# Mutating a minibinder against a HEAT repeat protein

The target was a HEAT repeat domain-containing protein from Micromonosporaceae.

Target sequence: MDIEALLPSPRTPRDYLALATDPRVDVEGLRVLARNPFSFVRLAVASNIRSDASVLTELLMGEFSQWDRNRLLWIVAGHPQAGRVVLLNVLSQVALLLAQRDVRPYAAAIALASRPELTPNEVRRLQNFPGASRRMRRGAERAIARRSGRDAGAASQDSA

Starting binder sequence: STEDILRALQREFEAVFDEMDTRGKGDPKLYARLLKKLLRVWGRIEKAEDKIEEEKDEREEDD

Modelled complex:
Amino acid sequence: MDIEALLPSPRTPRDYLALATDPRVDVEGLRVLARNPFSFVRLAVASNIRSDASVLTELLMGEFSQWDRNRLLWIVAGHPQAGRVVLLNVLSQVALLLAQRDVRPYAAAIALASRPELTPNEVRRLQNFPGASRRMRRGAERAIARRSGRDAGAASQDSA
Amino acid sequence: STEDILRALQREFEAVFDEMDTRGKGDPKLYARLLKKLLRVWGRIEKAEDKIEEEKDEREEDD
């Protein structure tokens, strides 16, 4: 569906933001919104559970301020359609933010630590960056410990 | 507190949206001014959220 048919005339940034959660907008419409000039619209697309891996990848490659990038990484790290390839992209961008020390990507780092698609060793490498805090390290280790119980149960059920 | 500041910024963000939807639609000069304010408030929201993460770290280090 062409999202232009769903927009009023005249329109405001809120109208685009509302479309990011509108069930009438299909994945093609979400892809169009992923290119919207307003970062808060693009972040809302990232939060939509119907955004597929291709939409999430496009969002990750988009331009954001470091603060908006930080929020994007947290959203995608927890996203149900983020598979290993997407999560490795998030991991590398979190590492960059930790190295720069301008923002605190701790929520994203801890969310990645919960993901079975990443090994504990891959996530633990984030702890070696100068921006890593004690809370981030403790949160990541708690997440790894919790998923070890889930991974054992899920592996029995999933036969991945 | 930073959480109180964040809540106030979120209300301001919504109020700017509301004004854009009403008074701003018929007034290009007002719309442009409101758009600049919207983006400024958004930037402050994102910075406040990052500050909250820093404060959580400080509280954990004190424990």

All structures and binding effects described here came from computation, not from measurement.

## Step 1. D57->S

Predicted binding after D57->S was far weaker than for the starting design. In the binder's second helix, D57 had rested against target Y106, hydrogen-bonded to target S133 and formed a salt bridge with target R135. The serine variant could not be placed reliably, so its contacts were unknown. Serine may have been too small to cover this patch. The binder kept D57.

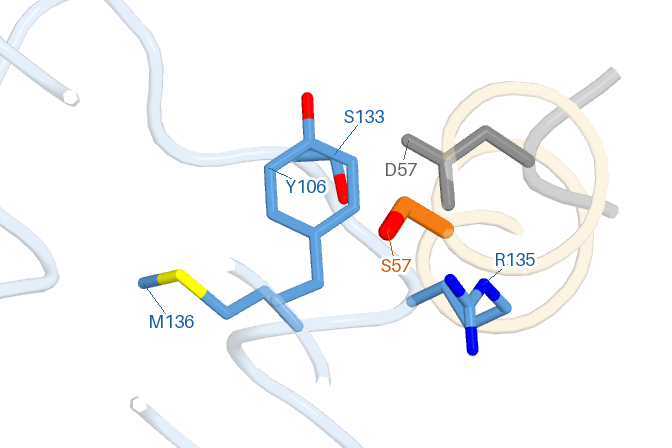
D57->S laid onto the earlier design's pose near target Y106, S133 and R135, with the old side chain gray, the new one orange and target residues blue. In every panel, a dashed line is a polar contact in that particular model; a bond that most other predictions lack is treated as absent in the text.

## Step 2. L35->N

The L35->N variant was compared with the starting design, and its predicted binding was judged far worse. L35, in the binder's second helix, had lain against the ring of target F38. Asparagine still reached that ring, but a polar amide is costly to strip of water and was probably a poor substitute for leucine's hydrocarbon surface. Among other shifts, binder Y31 met target P13, and binder W42 lost its packing against target D68. The mutation was dropped.

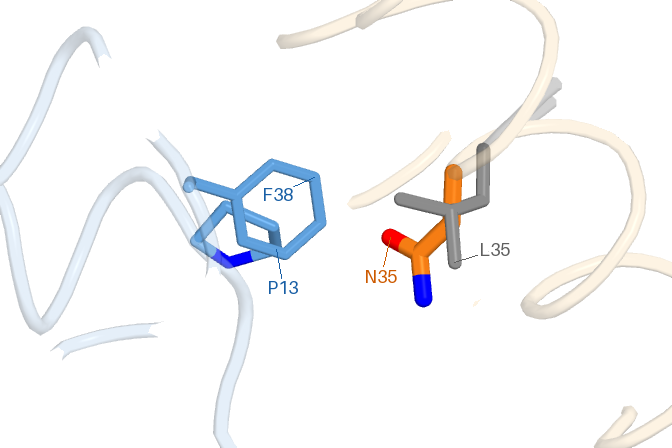
L35->N beside target P13 and F38.

## Step 3. L35->F

The L35->F form of the binder was predicted to grip the target far less tightly. Phenylalanine preserved the nonpolar character of the leucine facing target F38, yet no dependable bound arrangement emerged. Taken with the asparagine result, this suggested that the position needed a suitable size and shape as well as hydrophobicity. The starting design remained the best so far.

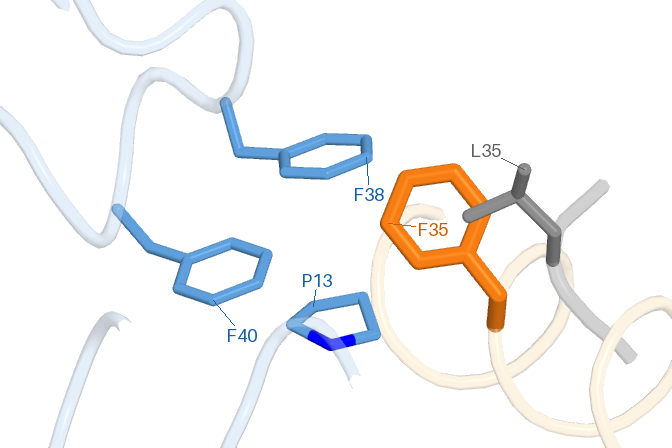
L35->F with target P13, F38 and F40.

## Step 4. E49->Y

The modelled interaction with the target benefited from E49->Y. In the binder's second helix, E49 had formed a salt bridge with target R71, and tyrosine lay against that arginine instead. An aromatic ring offers arginine a broad surface and the possibility of cation–π attraction, which may have been worth more than the ion pair. Elsewhere, binder E60 gained packing against target R138, while binder W42 lost its packing against target D68. The variant became the best design so far, and Y49 was carried forward.

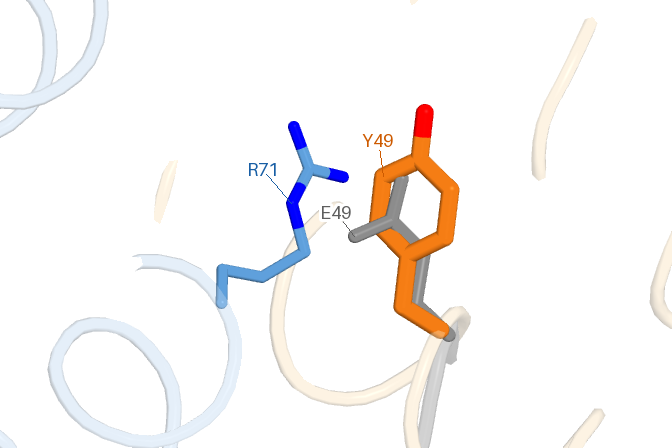
E49->Y next to target R71.

## Step 5. D57->T

Computed binding after D57->T was about the same as for the best design so far. Threonine gave up the aspartate's hydrogen bond to target S133 and its salt bridge to target R135, but nestled against target Y106 and R135. Binder E60 also lost its hold on target R138. A negative charge at position 57 therefore seemed dispensable. Threonine's extra methyl group may have supplied packing that serine could not, although serine had been tried before Y49 was present. D57 was retained.

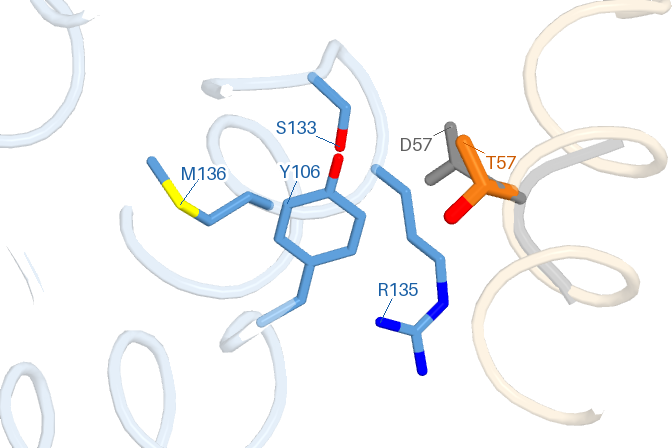
D57->T among target Y106, S133 and R135.

## Step 6. E60->Q

Set against the best design so far, the E60->Q variant was judged roughly equivalent in predicted binding. Near the end of the binder's second helix, E60 had leaned on target R135 and R138 and paired its charge with the latter. Glutamine lost these contacts and only grazed target R134. The small effect suggested that they contributed little, as often happens at a mobile helix end where water competes for charged groups. E60 stayed.

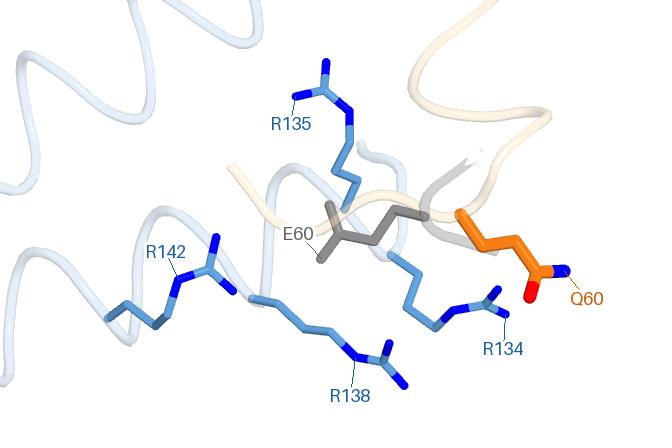
E60->Q with target R134, R135, R138 and R142.

## Step 7. E61->D

The E61->D form was expected to grip the target about as tightly as the best design so far. E61, close to the binder's C-terminus, had only brushed target R134, whereas the shorter aspartate formed a salt bridge with it. The attraction may have been offset by the cost of ordering and partly dehydrating the side chains. The mutation was not kept.

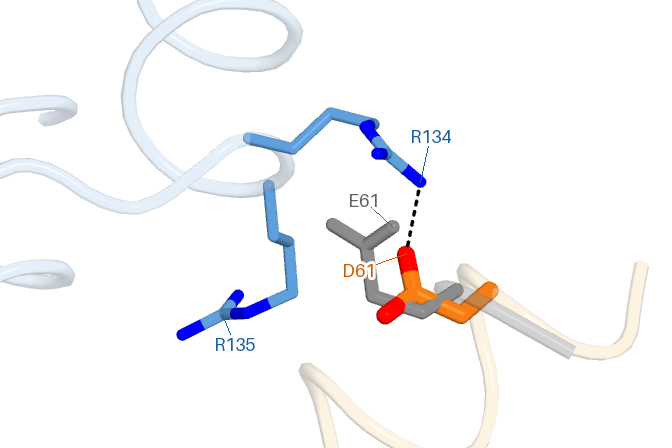
E61->D near target R134 and R135.

## Step 8. L38->W

The predicted interaction with the target suffered greatly from L38->W. In the binder's second helix, L38 had fitted against target P13 and F40, a nonpolar patch well suited to leucine. The tryptophan variant's position on the target was uncertain, leaving no new contacts to interpret. Its much larger indole ring plausibly crowded the interface, and L38 was retained.

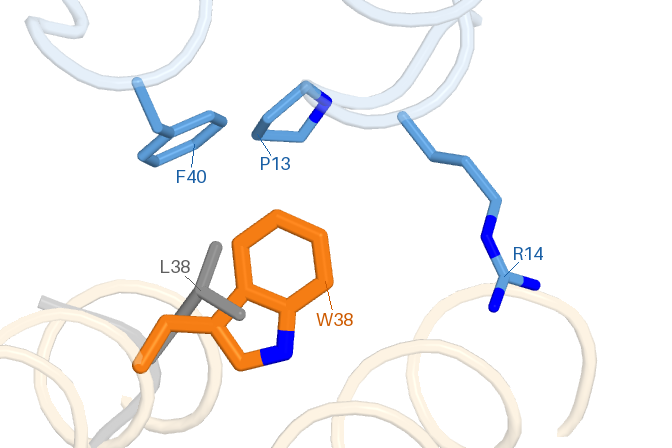
L38->W laid onto the earlier design's pose, with target P13, R14 and F40.

## Step 9. D21->E

Binding after D21->E was computed to be far weaker. D21, in the binder's first helix, had hydrogen-bonded to target T12 while forming a salt bridge with target R14. The variant gave no trustworthy model of the complex. Because glutamate has the same charge and is only a methylene longer, the likely difficulty was geometric: aspartate's reach may have let it satisfy both partners at once. The binder kept D21.

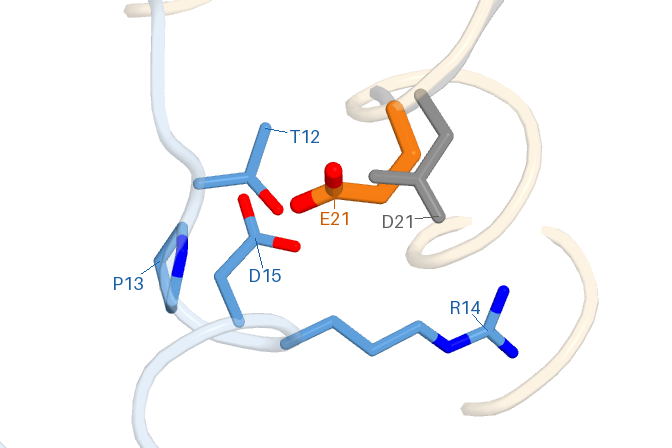
D21->E superimposed on the earlier design's pose, beside target T12, P13, R14 and D15.

## Step 10. F17->Y

The F17->Y variant was weighed against the best design so far, and its predicted binding was judged far worse. From the binder's first helix, F17 had sat among target P13, R14, L17 and F40. How the tyrosine variant would sit could not be established. Its added hydroxyl may have lacked either room or a hydrogen-bonding partner in these largely nonpolar surroundings. The mutation was discarded.

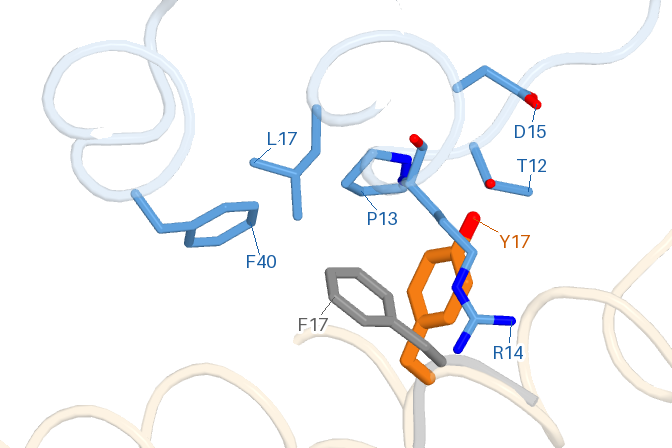
F17->Y laid onto the earlier design's pose, amid target P13, R14, L17 and F40.

## Step 11. K47->M

The K47->M form was predicted to hold the target about as tightly as the best design so far. Both lysine and methionine lay against target W67 from this position in the binder's second helix, and the only other loss was the packing of binder E60 against target R138. The tryptophan apparently accepted a long, flexible side chain with or without a charged tip. K47 remained.

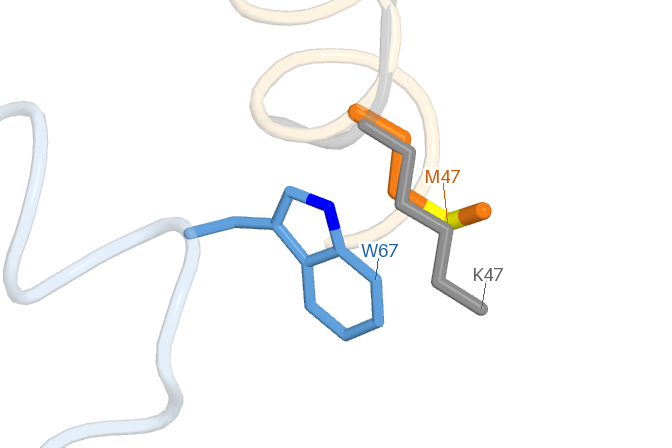
K47->M against target W67.

## Step 12. E14->D

The computed interaction with the target was essentially unaffected by E14->D. E14, in the binder's first helix, had formed a salt bridge with target R14, which the shorter aspartate scarcely reached. Binder E60 again lost its packing against target R138. Since binder D18 and D21 also paired with target R14, the bridge from E14 may have been redundant. The mutation was not adopted.

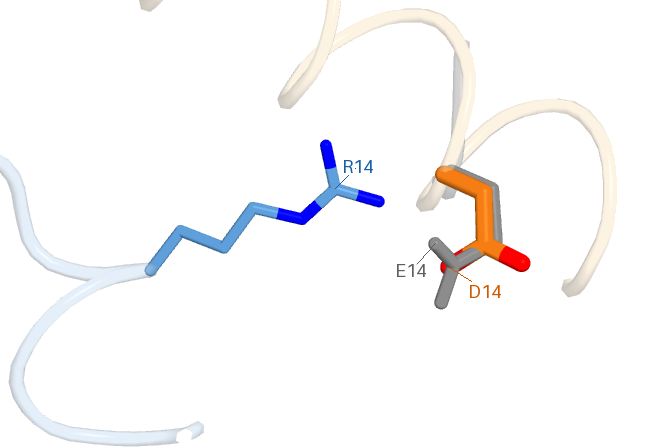
E14->D beside target R14.

## Step 13. E54->V

Predicted binding after E54->V was weaker. In the binder's second helix, E54 had both lain against target R104 and formed a salt bridge with it, and valine kept only the packing. Binder D50 also lost its contact with target V103 and its hydrogen bond to the backbone of target R104. Further along, binder E46 lost a salt bridge with target R71 and came against target D68. E54 thus seemed to support a wider polar network, although the cost could not be assigned to any single contact. E54 was kept.

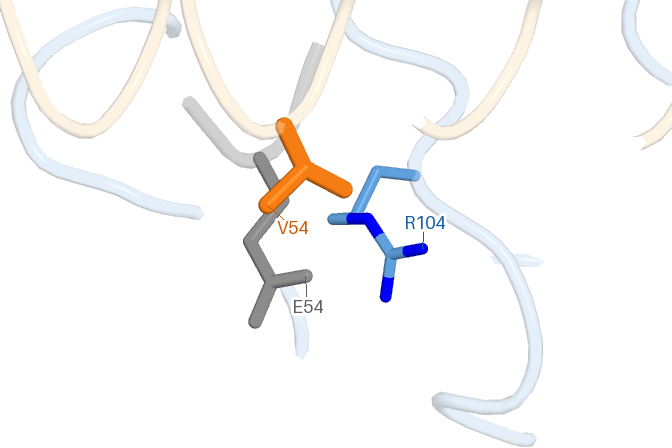
E54->V next to target R104.

## Step 14. E61->Q

Compared with the best design so far, the E61->Q variant was judged about equivalent in modelled binding. Glutamine, like glutamate, made only glancing contact with target R134, and neighbouring binder E60 lost its packing against target R138. Neither shortening nor neutralizing residue 61 had mattered much, suggesting that it lay outside the productive interface. E61 stayed.

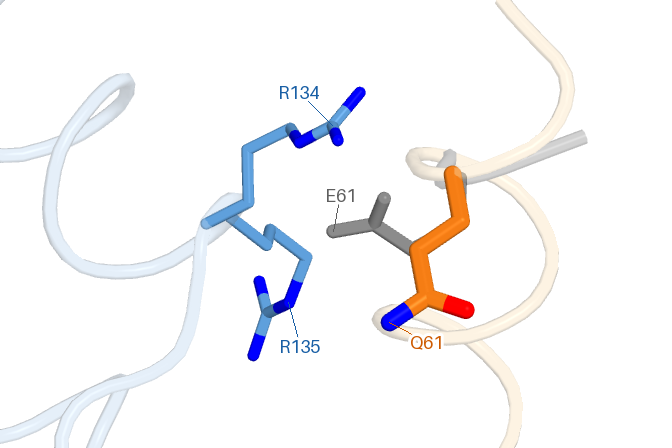
E61->Q near target R134 and R135.

## Step 15. E46->M

The E46->M form of the binder was predicted to grip the target more tightly. Midway along the binder's second helix, E46 had touched target W67 and R71 and formed a salt bridge with the arginine, but its negative charge lay close to that of target D68. Methionine settled against W67, D68 and R71 alike. Relief from repulsion, together with a nonpolar surface for the tryptophan, probably outweighed the lost bridge. M46 was carried forward with Y49 in the new best design so far.

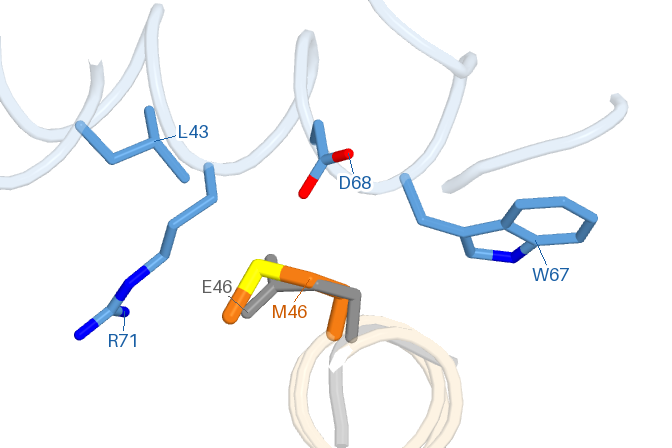
E46->M among target L43, W67, D68 and R71.

## Step 16. K56->L

The modelled interaction with the target was largely unaffected by K56->L. Late in the binder's second helix, K56 had rested against target R135 despite their shared positive charge. Leucine preserved the contact without the repulsion, and binder E53 gained packing against target Y106. These contacts did not explain the lack of improvement, though nearby binder E53 and D57 may already have softened the repulsion. The mutation was not kept.

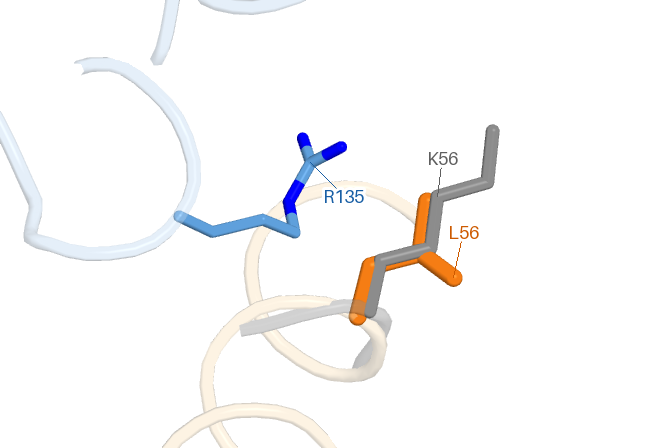
K56->L beside target R135.

## The final design and what the target wanted

The best design overall carried E49->Y and E46->M, and its predicted binding was far better than that of the starting design. In its confidently modelled interface, binder Y49 also hydrogen-bonded to target R71.

Final binder sequence: STEDILRALQREFEAVFDEMDTRGKGDPKLYARLLKKLLRVWGRIMKAYDKIEEEKDEREEDD

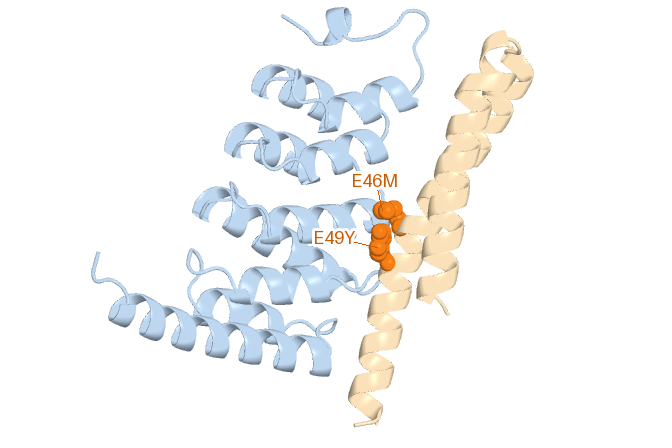
The whole final complex, with the target pale blue, the binder pale orange and the changed side chains, M46 and Y49, as orange spheres.

The predictions favored closely fitted nonpolar side chains against target P13, F38 and F40: phenylalanine at binder position 17 and leucine at 35 and 38. Binder F13, M20, L39 and W42 shared this surface but were never varied. Around target W67, D68 and R71, methionine at binder position 46 and tyrosine at 49 were each preferred to a salt-bridging glutamate.

Acidic residues were favored at particular sites, namely a short aspartate at binder position 21 for target T12 and R14, and a glutamate at 54 for target R104. Binder position 57 accepted aspartate or threonine, while 14, 47, 56, 60 and 61 were indifferent to the mutations tried, even when a salt bridge came or went.

On the binder, the predictions argued against added bulk at 17, 35 or 38, a polar amide at 35, a longer acid at 21, valine at 54 and serine at 57. They favored preserving the nonpolar fit and the well-placed acids, while offering uncharged packing surfaces to the region around target R71.